# Fitting an antibody to a cold shock protein

How can an antibody cover a surface where exposed aromatic rings lie beside charged loops? The cold shock protein of Arthrobacter globiformis poses this problem: burying its rings can be favorable, but stripping water from neighboring charges has a cost.

Target: MAQGTVKWFNAEKGFGFITPDDSDGDVFVHYSEIQTGGFKTLDENARVQFEIGQGAKGPQATGVTLV

Starting antibody Fv: VH: EVQLVESGGGLVQPGGSLRLSCAASGFTLSDYIMNWVRQAPGKGLEWVGEIRRKAAGGTTHYAESVKGRFTISRDDSKNSLYLQMNSLKTEDTAVYYCARQPDMQELWVSRGGIEAPWGQGTTVTVSS VL: DIVMTQTPLSLSVTPGQPASISCKSSQSLQLHKLFTLLNWVLQKPGQSPQRLIYEVSRRASGVPDRFSGSGSGTDFTLKISRVEAEDVGVYYCMQDVSGLTFGQGTKLEIK

Predicted complex (target, then binder):
């Protein structure tokens, strides 16, 4: 379980990136991994908790919740 | 199998209205950005507008040429996309296609081919 | 609005020979410096459009490897290494960064 800060989120395209606290390199987040009520989006600079998996282009976040 | 099937085209007089439908199968339409694209006779492809994913608020956006006259909607219970066309003009004469935009997760995660289906089109003729 | 400009607008090719189509965009098609959302679409005679290439160079399912895409930023190229009779149609470059906009199309014919 990792923590980080939302770098940006593109609501139109349904994806964004999280900067992990203890890691180099940003992590892809898809809107479907956002575990909030209402619209599936993240605010810039929001604090989040997540698991890190791998995609073909690089790491991706799963189970994203606000902290 | 992922499919899109348009219907509802026909002949209509200038100033008239027409509603096009696009039935989706093999996927949940509300999970994707969906587009309407048209092609006037002998011309290239022209974007008409989009409807965003339900999870992103389902907002719609239009080309300037149709803004205020055309409305995109969807009915999740029928897995269908619609284009309501009002105040039709002769320059709206075209074949109208619905098309699914690839999801960004597919581009990030997948190593294989990506699906972005188009329908077969439905013809709208606006003529006196 | 992002303007897409294709050259040539028409191409006549002997079977078995290569073909090349150029596309320029009025703006960079990079999204957050992570994706380049330039696509190639083919419309065969009497058919609906189909996407051939995603993200500059990724072939869609079922597209033969004689089709290849390349480019960056604002300048892109579609190449067919050996043109076959089934390749006839109109080729469009298309961006999907913001809405969809298309090039004018390039009609490919066999001579």
């Amino acid at each position: 379980m990792a923590q980080g800060t939302v770098k940006w989120f593109n609501a139109e395209k349904g994806f964004g990136f999280i900067t992990p606290d203890d890691s180099d390199g940003d992590v892809f987040v898809h809107y479907s991994e956002i575990q909030t009520g209402g619209f599936k989006t993240l605010d810039e600079n929001a604090r989040v908790q997540f698991e890190i998996g791998q995609g073909a282009k690089g790491p991706q976040a799963t189970g994203v919740t606000l902290v | 199998e992922v499919q899109l099937v348009e219907s509802g085209g026909g002949l209509v007089q200038p100033g008239g209205s027409l509603r096009l439908s696009c039935a989706a199968s093999g996927f949940t339409l509300s999970d994707y950005i969906m587009n309407w694209v048209r092609q006037a006779p002998g011309k290239g492809l022209e974007w008409v507008g989009e409807i965003r994913r339900k999870a992103a608020g389902g907002t719609t956006h239009y080309a300037e040429s149709v803004k205020g006259r055309f409305t995109i909607s969807r009915d999740d219970s029928k897995n269908s996309l619609y284009l309501q066309m009002n105040s039709l003009k002769t320059e709206d004469t075209a074949v109208y296609y619905c098309a699914r935009q690839p999801d960004m997760q597919e581009l990030w995660v997948s190593r294989g081919g990506i699906e972005a289906p188009w329908g077969q089109g439905t013809t709208v003729t606006v003529s006196s | 609005d992002i303007v897409m400009t294709q050259t040539p607008l028409s191409l006549s090719v002997t079977p078995g020979q290569p073909a090349s189509i150029s596309c320029k965009s009025s703006q960079s098609l990079q999204l957050h410096k992570l994706f380049t959302l330039l696509n190639w679409v083919l419309q065969k005679p009497g058919q609906s459009p189909q996407r051939l290439i995603y993200e500059v160079s990724r072939r869609a399912s079922g597209v033969p490897d004689r089709f290849s895409g390349s480019g960056s930023g604002t300048d892109f190229t579609l190449k067919i290494s050996r043109v076959e009779a089934e390749d006839v149609g109109v080729y469009y470059c298309m961006q999907d960064v913001s809405g969809l906009t298309f090039g004018q199309g390039t009609k490919l014919e066999i001579k």

Every structure and binding outcome here comes from a model, not from measurement. HC and LC mark the antibody's heavy and light chains, each numbered sequentially; residues without a chain label belong to the target. Each mutant is built on the current lead, initially the starting design.

## 1. HC R52K / LC H32L

What follows from exchanging positive residues in CDR-H2 and putting leucine in CDR-L1?

Result: The mutant is a far poorer predicted binder. HC Lys52 preserves the Glu12 salt bridge. LC Leu32 still meets Trp8 and Phe15 but cannot make histidine's hydrogen bond to Asn10, and HC Gln101 loses its bond to Lys13. Either change could be responsible.

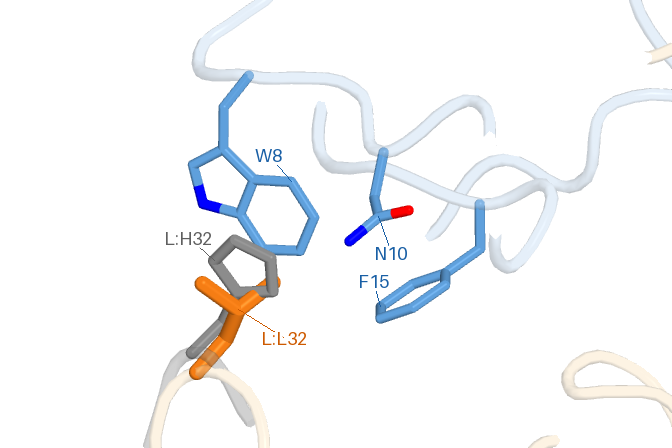
LC H32L beside Trp8, Asn10 and Phe15, with the old side chain gray, the new orange and target residues blue. Throughout, dashed lines are the polar contacts of just the one model drawn; only those that persist from model to model count as bonds in the text.

## 2. LC D96A

Does this CDR-L3 carboxylate matter?

Result: The mutant scores level with the current lead and is not kept. LC residue 96 bonds to Lys13 through its backbone, which alanine also provides.

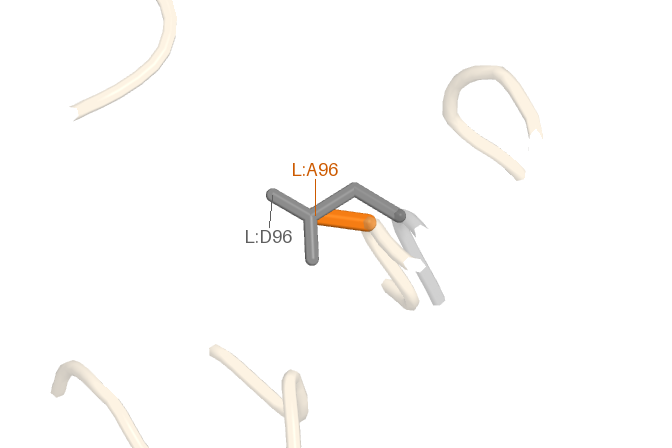
Close-up of LC D96A.

## 3. LC F35D

What happens when an acid replaces a CDR-L1 ring?

Result: The change is predicted to destabilize the complex greatly. LC Phe35 lies against Phe15 and Lys57; with aspartate, the antibody cannot be placed reliably. A short, charged group probably cannot replace that nonpolar cover.

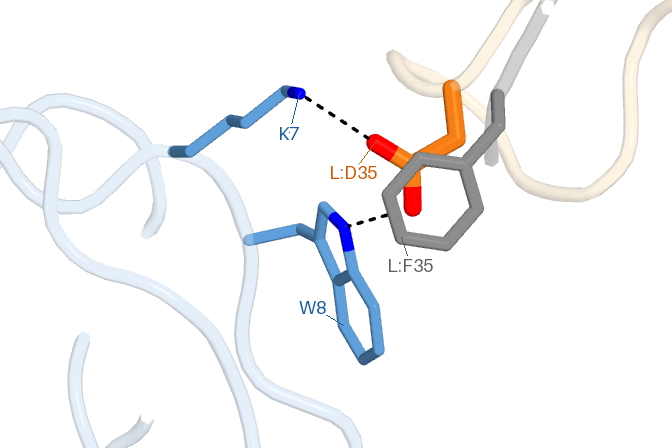
LC F35D with Lys7 and Trp8, the old binder overlaid on the new pose.

## 4. HC R53F / LC G99P

How do phenylalanine in CDR-H2 and proline in CDR-L3 fare?

Result: This better predicted binder becomes the current lead. HC Phe53 gives up arginine's hydrogen bonds to the Ala11 and Glu12 backbone, keeps Tyr31 and adds packing against Lys13 and Gly14. LC Pro99, like glycine, makes no lasting target contact, though it may stiffen its loop. Their contributions cannot be separated.

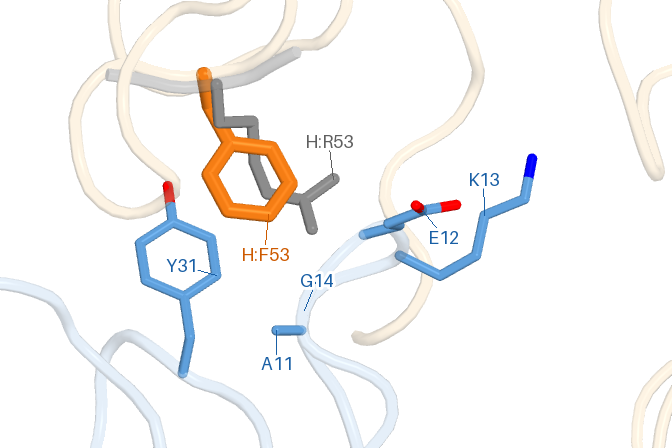
HC R53F beside Ala11 through Gly14 and Tyr31.

## 5. HC Q101E/V109T / LC L34A/D96E

What if CDR-H3 gains an acid and a hydroxyl, while one LC side chain shrinks and another lengthens?

Result: The mutant scores above the current lead and replaces it. HC Glu101 forms a salt bridge with Lys13, which glutamine only grazes, a plausible but unisolated benefit. LC Ala34 gives up packing against Trp8 and Phe17, while its backbone bonds to Lys57. HC Thr109 and LC Glu96 preserve backbone bonds to Ala56 and Lys13, respectively.

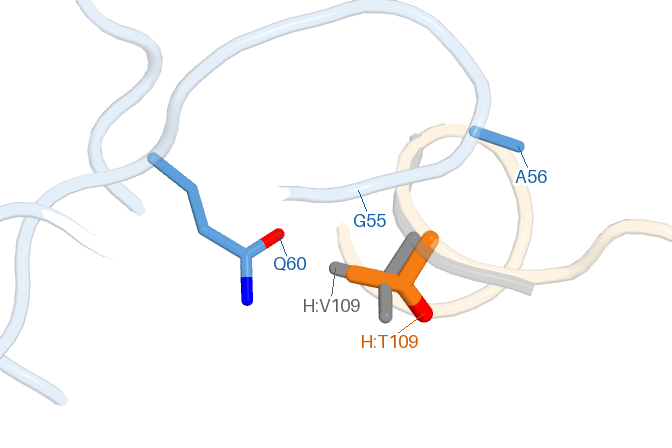
HC V109T with Gly55, Ala56 and Gln60.

## 6. HC R52Y/E101D/L107Y / LC H32F

What do three aromatic replacements and a shorter acid do?

Result: Together they are predicted to destabilize the complex. HC Tyr52 trades the Glu12 salt bridge for hydrogen bonds, and HC Asp101 scarcely reaches Lys13. LC Phe32 keeps Trp8 but exchanges Phe17 for Asn10 and Phe15; HC residue 107 remains marginal. The lost charge pairs may explain the decline.

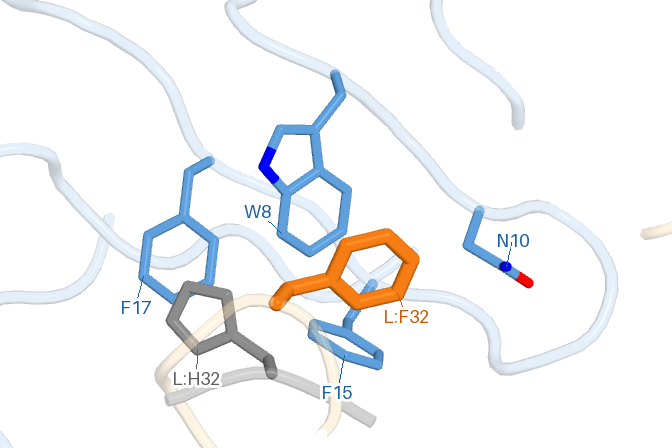
LC H32F among Trp8, Asn10, Phe15 and Phe17.

## 7. LC S98H

How does histidine suit this CDR-L3 position?

Result: Predicted binding is essentially unchanged, and the current lead stays. Neither side chain engages the target consistently. Elsewhere, HC Gln105 gains hydrogen bonds to His30 and Ser32, while LC Ala34 loses its bond to Lys57.

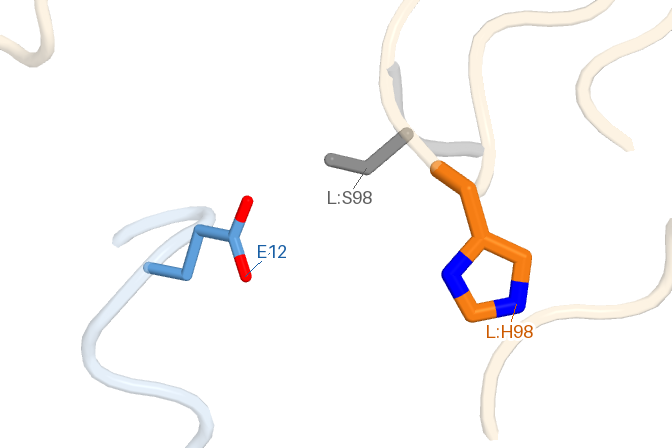
LC S98H with Glu12.

## 8. HC F53H/G57L/Q105Y / LC E96D

What comes of altering CDR-H2, CDR-H3 and CDR-L3 together?

Result: The mutant is probably a poorer predicted binder. HC Leu57 reaches Phe39, HC Tyr105 adds a hydrogen bond to Glu33, and LC Asp96 keeps its backbone bond. HC His53 bonds to Glu12's backbone but stops packing against Lys13 and Gly14, and HC Ala55 loses its backbone bond with Lys40. Such losses may outweigh the gains.

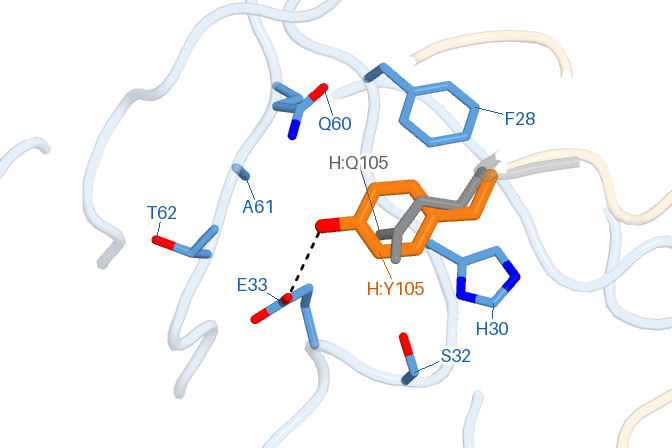
HC Q105Y near Phe28, His30, Ser32 and Glu33.

## 9. HC G57M/D103F/T109L / LC L31Q

How does a more hydrophobic HC combine with a more polar CDR-L1?

Result: It probably scores below the current lead. HC Met57 meets Phe39, and HC Leu109 moves its packing from Gly55 to Gln60. HC Phe103 spreads across His30, Tyr31 and Ser32 but sacrifices aspartate's hydrogen bond to His30. LC Gln31 abandons leucine's contacts with Lys13 and Phe15, another possible cost.

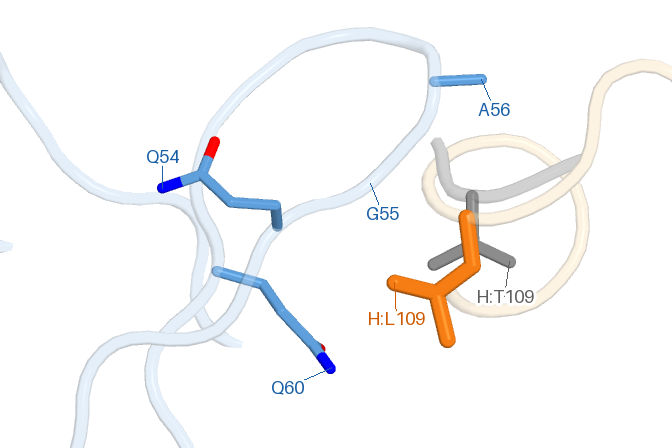
HC T109L beside Gln54, Gly55, Ala56 and Gln60.

## 10. LC A34W/V97Y

What do large rings bring to CDR-L1 and CDR-L3?

Result: The mutant scores about even with the current lead and is set aside. LC Trp34 adds packing against Phe17 and Asp26, retaining the Lys57 bond, while LC Tyr97 only brushes Lys13, as valine does. LC Lys33 approaches Lys7, so repulsion may offset any gain.

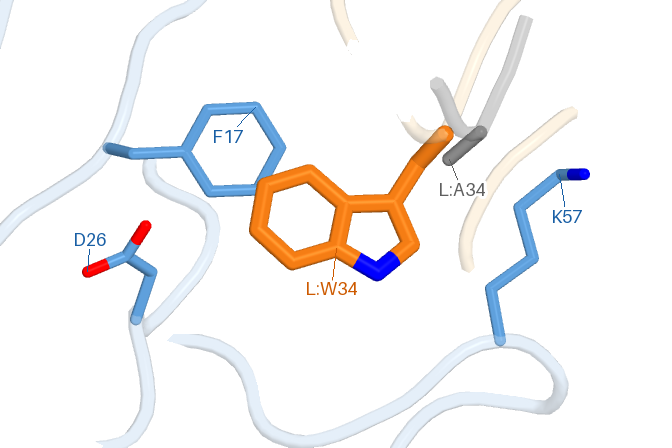
LC A34W with Phe17, Asp26 and Lys57.

## 11. HC F53Y

Does a hydroxyl on this CDR-H2 ring make a difference?

Result: Predicted stability hardly moves, so phenylalanine stays. Tyrosine keeps Gly14 and Tyr31 and bonds to the Ala11 and Gly14 backbone, but loses packing against Lys13, apparently an even trade.

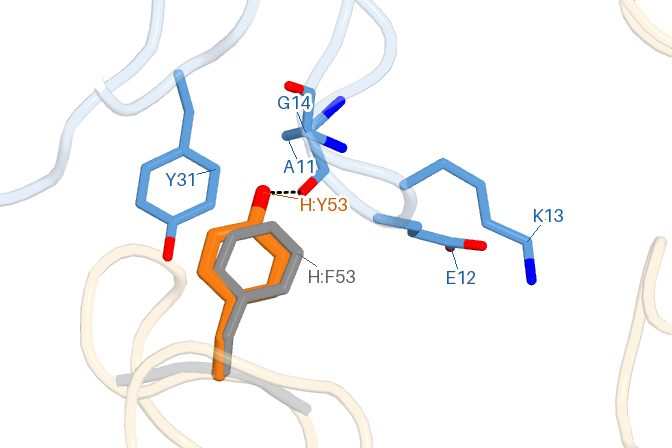
HC F53Y beside Ala11 through Gly14 and Tyr31.

## 12. HC G57F/E101Y/W108M / LC H32W

What if three positions take large rings while another gives one up?

Result: The mutant scores far below the current lead. HC Met108 keeps its backbone bonds but loses tryptophan's packing against Phe17, Pro59 and Gln60 and its hydrogen bonds to the Gly58 and Pro59 backbone. HC Tyr101 touches Lys13 without a salt bridge. These losses likely outweigh HC Phe57 reaching Phe39 and LC Trp32 reaching Lys7 and Asp26.

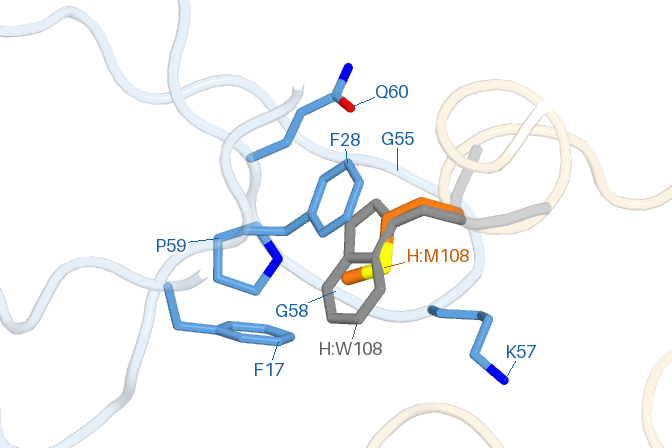
HC W108M among Phe17, Phe28 and Lys57 through Gln60.

## 13. HC L107Q / LC A34E

How do an amide in CDR-H3 and an acid in CDR-L1 fare?

Result: A far poorer predicted binder emerges, with a shifted pose. LC Glu34 pairs with Lys7 and contacts Trp8 and Phe17, but loses the Lys57 bond and sits near Asp26, which may repel it. HC Gln107 loses leucine's faint contact with Lys57, and HC Asp103 no longer bonds to His30.

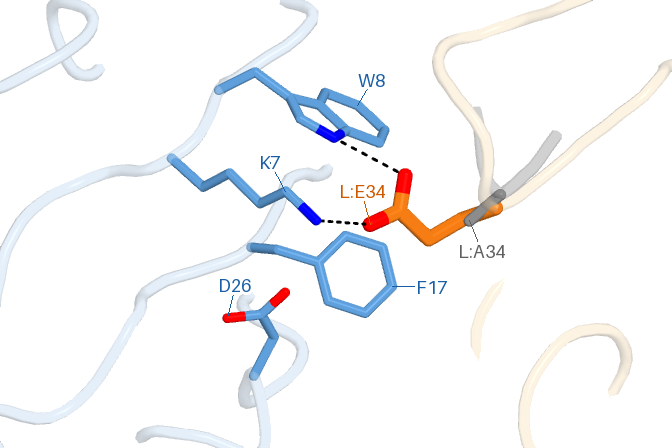
LC A34E with Lys7, Trp8, Phe17 and Asp26, the old binder overlaid on the new pose.

## 14. HC Q105L

What happens when leucine replaces this CDR-H3 amide?

Result: The change is predicted to stabilize the complex and is kept. Glutamine rests against Phe28 and His30, leucine against His30 alone, so the contacts do not explain the gain. Leucine may simply cost less to remove from water.

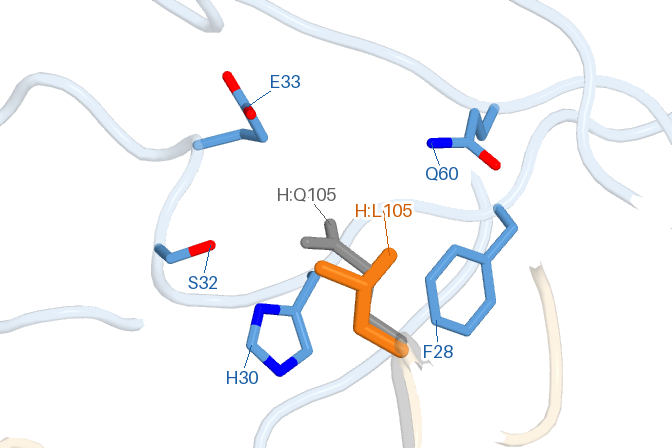
HC Q105L near Phe28, His30, Ser32, Glu33 and Gln60.

## What this target wants

Mutant 14 is the best design overall. Carrying HC R53F/Q101E/Q105L/V109T and LC L34A/D96E/G99P, it is a far better predicted binder than the start.

Final design: VH: EVQLVESGGGLVQPGGSLRLSCAASGFTLSDYIMNWVRQAPGKGLEWVGEIRFKAAGGTTHYAESVKGRFTISRDDSKNSLYLQMNSLKTEDTAVYYCAREPDMLELWTSRGGIEAPWGQGTTVTVSS VL: DIVMTQTPLSLSVTPGQPASISCKSSQSLQLHKAFTLLNWVLQKPGQSPQRLIYEVSRRASGVPDRFSGSGSGTDFTLKISRVEAEDVGVYYCMQEVSPLTFGQGTKLEIK

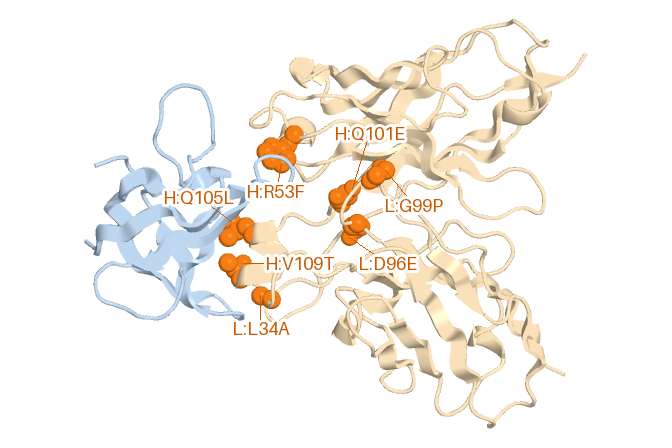
The final complex, target pale blue and binder pale orange, with side chains that differ from the start as orange spheres.

The predictions favor aromatic cover for the target's rings: LC Phe35 against Phe15 and Phe28, HC Trp108 against Phe17 and Phe28, and phenylalanine or tyrosine at HC 53 against Tyr31. Beside His30, they favor nonpolar HC Leu105 and hydrogen-bonding HC Asp103. Long, oppositely charged partners suit the charged loop, with HC Arg52 meeting Glu12 and HC Glu101 meeting Lys13.

The predictions disfavor aspartate at LC 35. Less certainly, because these changes come in groups, they disfavor glutamate at LC 34, breaking those salt bridges, or replacing HC Trp108 or LC His32. Extra bulk that adds contacts does not reliably improve predicted binding.